Designing a minibinder against the FAD assembly factor SdhE

A phenylalanine stands out from a helix near the end of SdhE, offering its aromatic ring to an approaching binder. This target, an FAD assembly factor from Alphaproteobacteria, is paired here with a 70-residue minibinder. All structures and binding changes are computed predictions, not laboratory measurements.

Target sequence: MDDRRKKLKFRAWRRGFREIDLILGGFADRYLAELDETSLDAFEALLDAQDQEVYEWVTEQAPAPREYDTPVLASIRAFRFELTAKSD

Starting binder: GPSLEEVERRIDELMDLLDASPDERLRRIGRRIFRGIRALLRANRNQSEAMLRILWRNIEFYEEEVRAAQ

This is the structural model for those sequences.
């Protein structure tokens, strides 16, 4: 995995907000190596946004602005459900 | 890897499977997520092979969850 992806994975896990760490970090662990450059740009944009806003977009408590409403965000929503489905 | 059309077809099949599931949470959440993905694919027909593979795996997970909830 290249340096860009290694740095994005590191950033995804160290946001200081436990639920976002699990969601974004877990998604990065699972899929980041496979994302193309356009999808990496979309993921990086989510890491640059405010954690509370991203959480609200992922949990669909607020609509994502158009620039964040990407297939990557949609896949993160699907991934978040995987995490909660395994939680007992 | 899967084509965009194959992903769309599999989403439609998953939606039917979710509709038949006794698990209300899977029906509600799964339908909302995959309706959203379907709309994005209809709006943008130029998706990378990599992104289509990831969406395919998202679909596979939900199918497994729906079958396990039977």
């Amino acid at each position: 995995m290249d340096d860009r992806r290694k740095k994005l994975k590191f950033r995804a896990w160290r946001r200081g907000f436990r639920e976002i760490d699990l969601i974004l970090g877990g998604f990065a662990d699972r899929y980041l190596a496979e994302l193309d450059e356009t999808s990496l740009d979309a993921f990086e944009a989510l890491l640059d946004a405010q954690d509370q806003e991203v959480y609200e977009w992922v949990t669909e408590q607020a609509p994502a602005p158009r620039e964040y409403d990407t297939p990557v965000l949609a896949s993160i929503r699907a991934f978040r459900f995987e995490l909660t489905a395994k939680s007992d | 890897g899967p084509s965009l059309e194959e992903v769309e077809r599999r989403i439609d099949e998953l939606m039917d499977l979710l509709d038949a599931s006794p698990d209300e949470r899977l029906r509600r959440i799964g339908r909302r997520i995959f309706r959203g993905i379907r709309a994005l694919l209809r709006a943008n027909r130029n998706q990378s092979e990599a992104m289509l593979r990831i969406l395919w795996r998202n679909i596979e997970f939900y199918e497994e969850e729906v079958r396990a909830a039977q």

At the start, the binder's Arg25, Leu26 and Ile29 in helix 2 and Tyr62 in helix 3 gather around that ring, the target's Phe81. Every swap is made in the binder, and each mutant is compared with the working design, the best so far.

1. Q: What do Leu40Asn in helix 2 and Arg57Lys in helix 3 do together? A: Predicted binding is essentially unchanged, and neither swap is kept. Position 40 trades the target's Asp69 for its Pro71. Lys57 loses arginine's packing on target Tyr31 but, still positive, preserves the salt bridge to target Glu34.

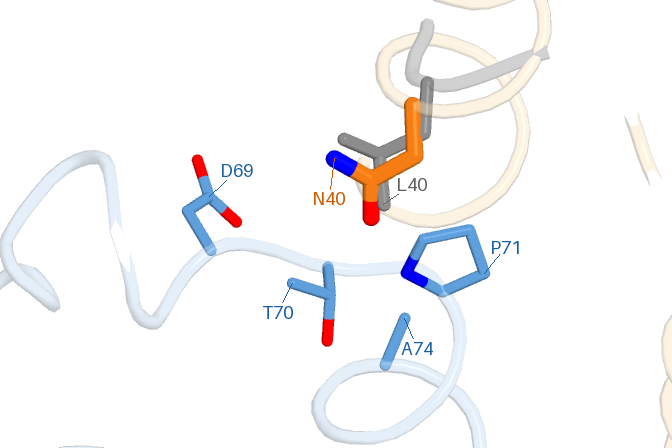
Leu40Asn, with the old side chain gray, the new one orange, and target residues including Asp69 and Pro71 blue. In every panel, a dashed line is a polar contact in that particular model; the text counts only contacts that most of the models share.

2. Q: How does Asn58Gln in helix 3 fare? A: Predicted binding is improved, and this mutant becomes the working design. Asparagine already hydrogen-bonds to the target's Ser75. Glutamine keeps that bond and adds bonds to the Ser75 backbone and target Glu82, probably because its extra methylene carries the amide farther.

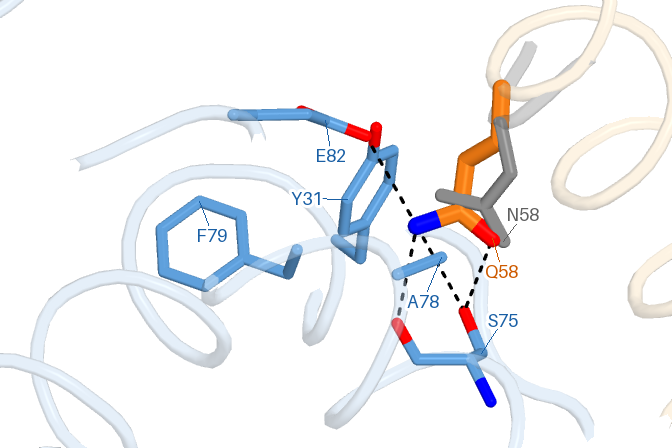
Asn58Gln with target Ser75, Ala78 and Glu82.

3. Q: What follows from Gln58Glu? A: Predicted binding is greatly reduced. Glutamate forms a salt bridge with target Arg30 and a hydrogen bond with target Tyr31, but abandons glutamine's bonds. Its carboxylate cannot donate hydrogen bonds and lies near the target's negative Glu82, which likely outweighs the gains.

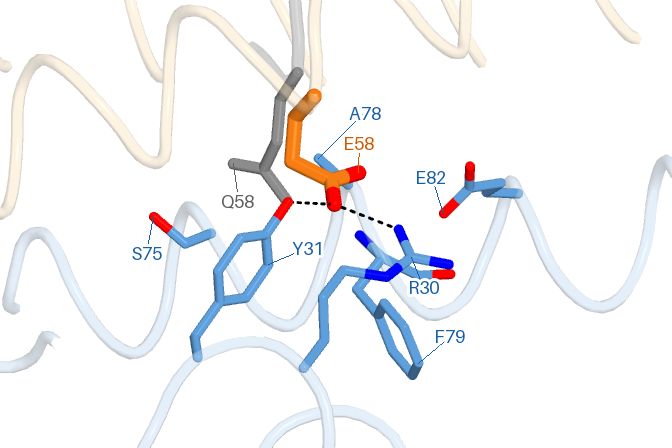
Gln58Glu with target Arg30, Tyr31 and Glu82.

4. Q: What is the effect of Met51Arg in helix 3? A: It sharply reduces predicted binding. Methionine rests on the target's Pro71 and Val72, whereas the mutant cannot be placed reliably. A charged group is presumably a poor match for this nonpolar patch.

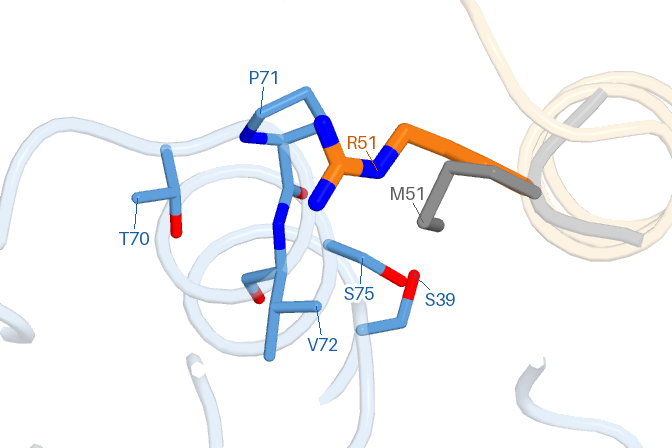
Met51Arg laid onto the earlier pose, near target Pro71 and Val72.

5. Q: What about Met51Tyr paired with Gln47Pro, in the loop before helix 3? A: Predicted binding is greatly reduced, and the binder's position becomes uncertain. Gln47 only grazes target Pro71, against which Met51 packs. Tyrosine may be too bulky, or proline may strain the loop; the pair does not separate these possibilities.

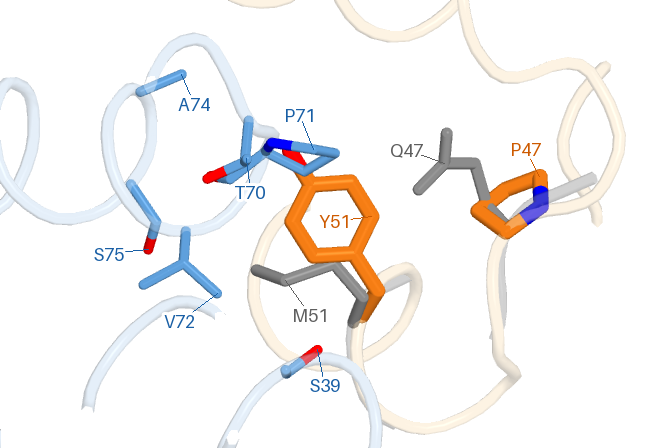
Met51Tyr and Gln47Pro laid onto the earlier pose, near target Pro71 and Val72.

6. Q: How does the design respond to Ser48Lys in that loop? A: Predicted binding is much reduced. The small serine hydrogen-bonds to and nestles against target Asp36. Lysine might seem a natural partner for an acid, yet no dependable complex emerges, perhaps because it is too long for this spot.

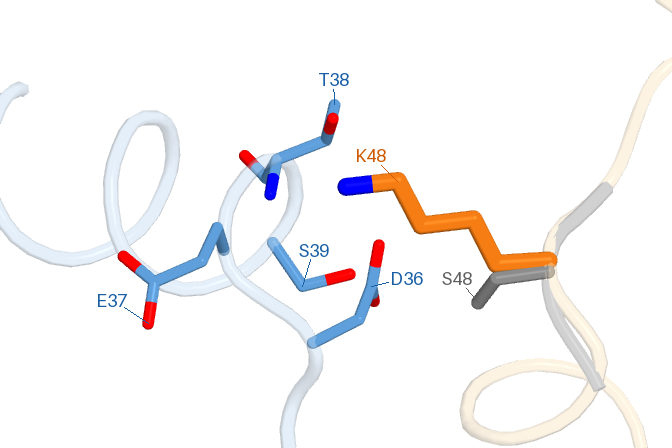
Ser48Lys laid onto the earlier pose, near target Asp36 and Ser39.

7. Q: What does Arg57Phe do? A: Predicted binding is reduced. The ring lies against target Tyr31, but the salt bridge to target Glu34 disappears, and the binder's Phe61 leaves target Lys86. Since the first mutant tolerates lysine here, positive charge appears to be the useful feature.

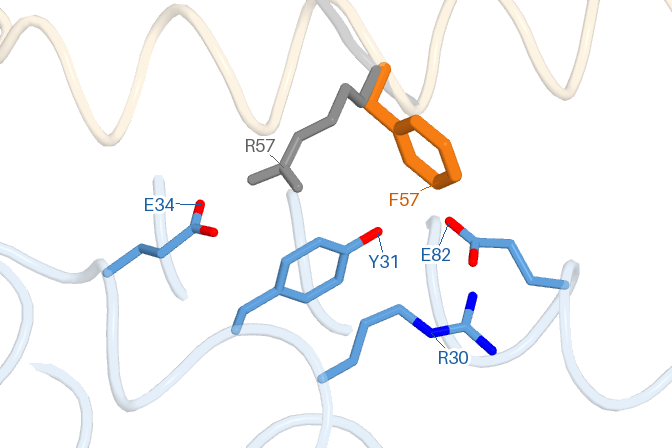
Arg57Phe with target Tyr31 and Glu34.

8. Q: What happens with Leu40Asp? A: Predicted binding is strongly reduced, with no trustworthy placement of the binder. Leucine touches target Asp69, so the swap would set one acid beside another. Repulsion is a reasonable inference, as the similarly sized but neutral asparagine is tolerated in the first mutant.

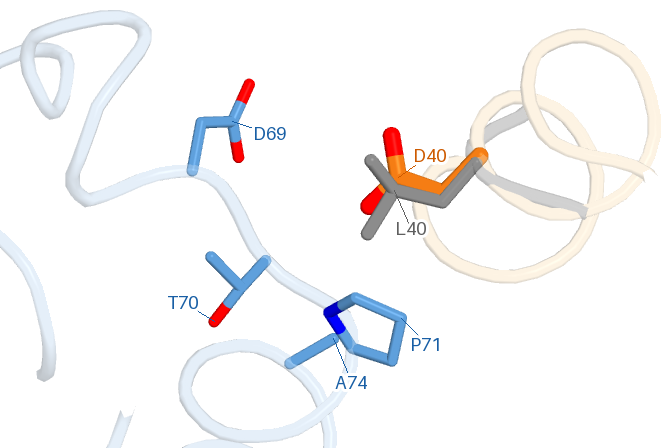
Leu40Asp laid onto the earlier pose, near target Asp69 and Pro71.

9. Q: How does Ser48His compare with the working design? A: Its predicted binding is greatly reduced. The complex is too uncertain to show what replaces serine's hydrogen bond to target Asp36. Histidine and lysine differ chemically but both exceed serine in size, suggesting limited room.

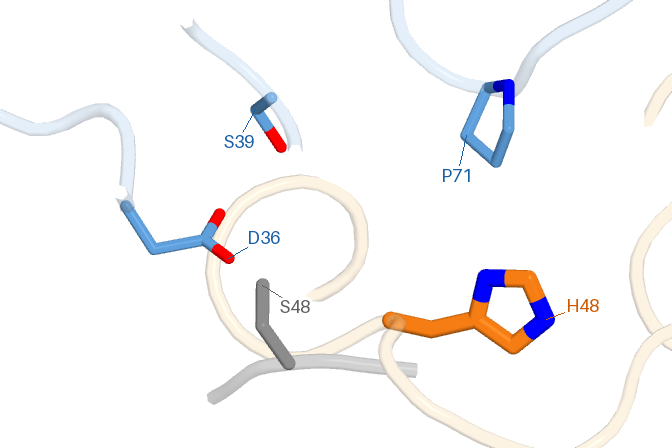
Ser48His laid onto the earlier pose, near target Asp36 and Ser39.

10. Q: What comes of Ile54Trp in helix 3? A: Predicted binding is severely reduced. Isoleucine fits against the target's Tyr31 and Leu35, while the mutant finds no convincing arrangement. Tryptophan is also hydrophobic, so its large, rigid ring system is the likely obstacle.

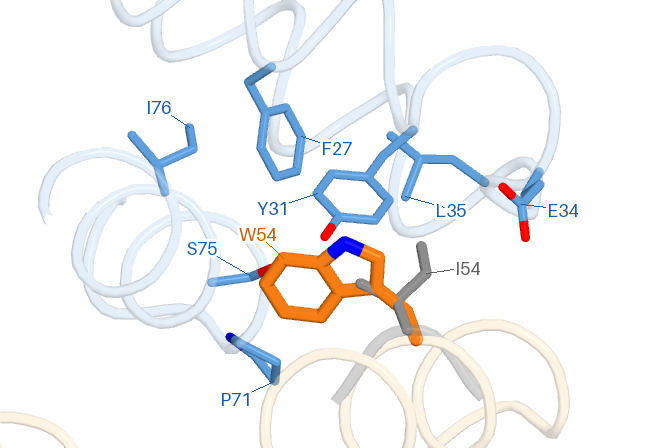
Ile54Trp laid onto the earlier pose, near target Tyr31 and Leu35.

11. Q: What is the result of Gln58Ala? A: Predicted binding is greatly reduced, and the binding mode is left unresolved. A methyl group cannot make glutamine's hydrogen bonds to target Ser75 and Glu82, which suggests that these help anchor the binder.

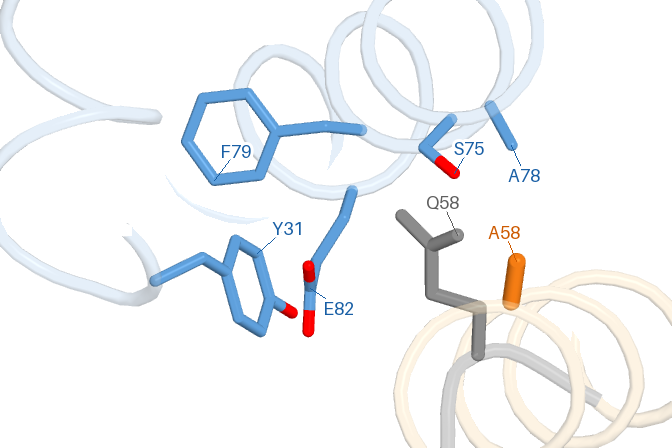
Gln58Ala with target Ser75 and Glu82.

12. Q: And Gln58Lys? A: Predicted binding is reduced by a wide margin. The binder docks differently, with lysine hydrogen-bonding to the backbone of the target's Trp13 and Gly16 and lying against its Trp13 and Leu22. Lysine apparently cannot stand in for the amide at the original site, despite the nearby acid.

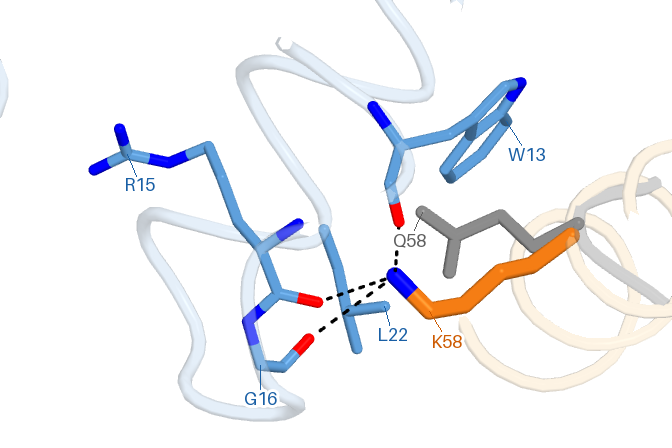
Gln58Lys, with the old binder laid onto the new pose, near target Trp13, Gly16 and Leu22.

13. Q: How does Leu55Phe in helix 3 turn out? A: Predicted binding is improved, and Phe55 joins Gln58 in the working design. Leucine scarcely reaches target Ser75, whereas phenylalanine packs on both Ser75 and target Pro71, plausibly filling spare space. The binder's Ala50 and Met51 also pick up target Leu35 and Ser39, respectively, while its Leu40, Ser48 and Phe61 give up packing on target Asp69, Asp36 and Lys86.

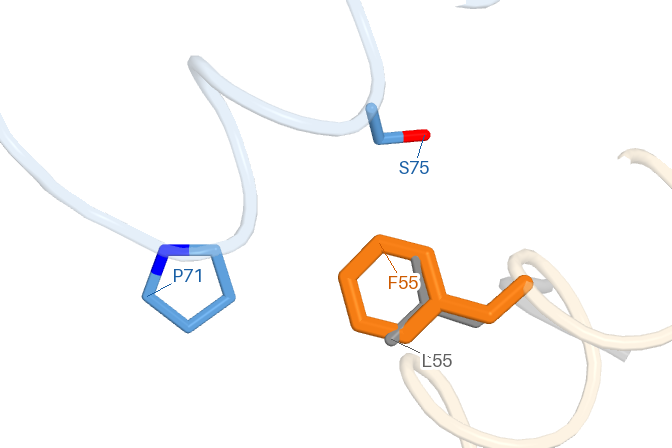
Leu55Phe with target Pro71 and Ser75.

14. Q: What does Gln58Val do in this background? A: It greatly reduces predicted binding and leaves no reliable complex. Short, branched and nonpolar, valine cannot reproduce the hydrogen bonds to target Ser75 and Glu82, and their loss is the probable cause.

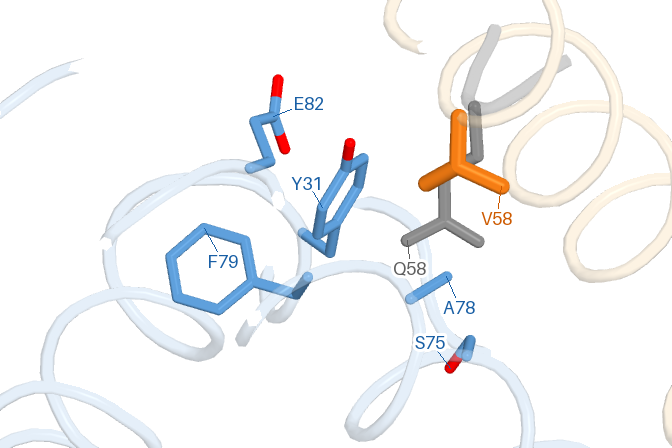
Gln58Val with target Ser75 and Glu82.

15. Q: What about Ala50Tyr, early in helix 3? A: Predicted binding is much reduced. Alanine sits against target Leu35; tyrosine instead meets the target's acidic Glu34 and Asp36. Farther along, the binder's Ile54 and Phe61 gain target Glu34 and Lys86, while its Tyr62 loses target Ala78. The added bulk may shift the whole helix.

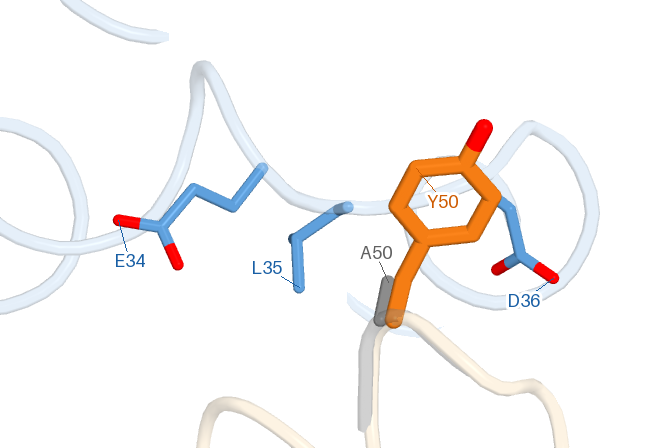
Ala50Tyr with target Glu34, Leu35 and Asp36.

16. Q: What is the effect of Ile29Val in helix 2? A: Predicted binding is about unchanged, so Ile29 stays. Both branched hydrophobic side chains contact target Phe81, and isoleucine's extra carbon seems to matter little.

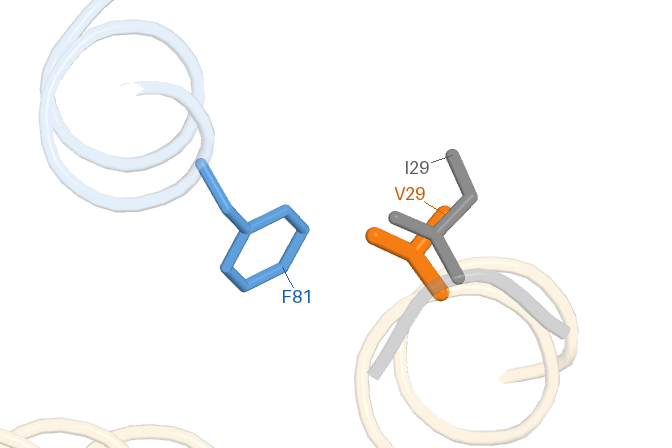
Ile29Val with target Phe81.

17. Q: How do Met51Tyr and Arg57Glu fare together? A: Predicted binding is greatly reduced, and the binder has no well-defined position. In the working design, Met51 contacts the target's Ser39, Pro71 and Val72, while Arg57 lies on target Tyr31 and pairs with target Glu34. Crowding by tyrosine, repulsion between glutamates, or both could be responsible.

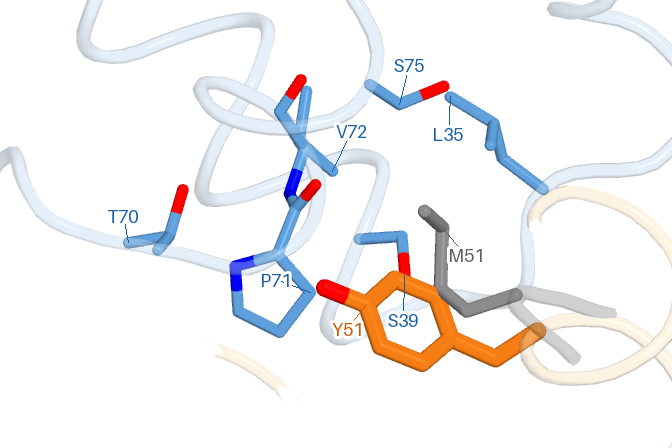
Met51Tyr laid onto the earlier pose, near target Ser39, Pro71 and Val72.

18. Q: What happens with Gly36His in helix 2 plus Ala50Gly? A: Predicted binding is improved, and both swaps are kept. Gly36 has no consistent partner, but histidine hydrogen-bonds to target Asp69. Gly50 gives up alanine's contact with target Leu35 and just brushes target Glu34. Elsewhere, the binder's Arg53 gains a salt bridge to Glu34, its Ile37 and Ser48 settle against target Ala74 and Asp36, and its Met51 loses target Val72. Neither swap can be credited alone.

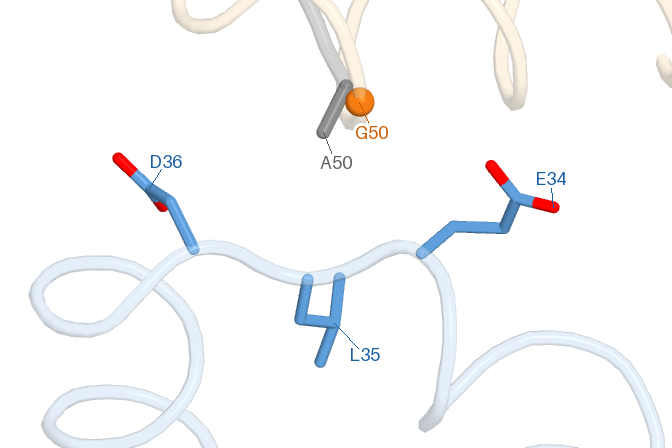
Ala50Gly with target Glu34, Leu35 and Asp36.

The best design carries Gly36His, Ala50Gly, Leu55Phe and Asn58Gln. Its predicted binding is greatly improved over the start, and its interface is modelled with confidence.

Final binder: GPSLEEVERRIDELMDLLDASPDERLRRIGRRIFRHIRALLRANRNQSEGMLRIFWRQIEFYEEEVRAAQ

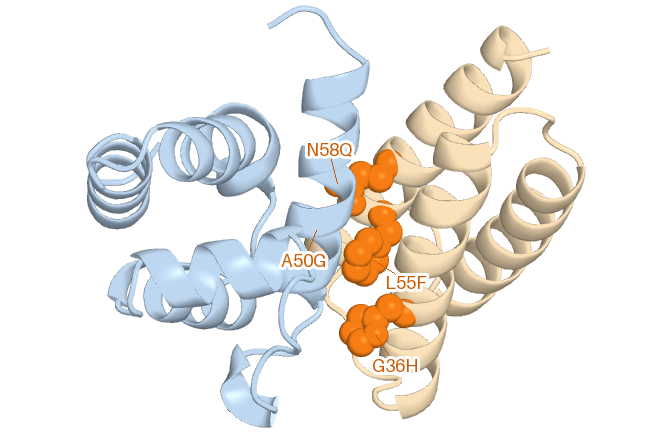
The final complex, target pale blue and binder pale orange, with side chains that differ from the start as orange spheres.

The predictions favor a binder with a long, neutral amide at position 58, where glutamine links the target's Ser75 and Glu82. Around it they favor hydrophobic side chains of fitting size: Phe55 and Met51 against target Pro71, and Ile54 against target Tyr31. The binder's Arg25, Leu26, Ile29, Phe61 and Tyr62 surround target Phe81, though only position 29 is tested.

Toward the target's other acids, the favored pattern is a positive residue at binder position 57 facing Glu34, and a small serine at 48 beside Asp36. Histidine at 36, reaching target Asp69, is favored together with glycine at 50. The predictions argue against acids at binder positions 40 and 58, short or positive side chains at 58, arginine at 51, and extra bulk at 48, 50 or 54.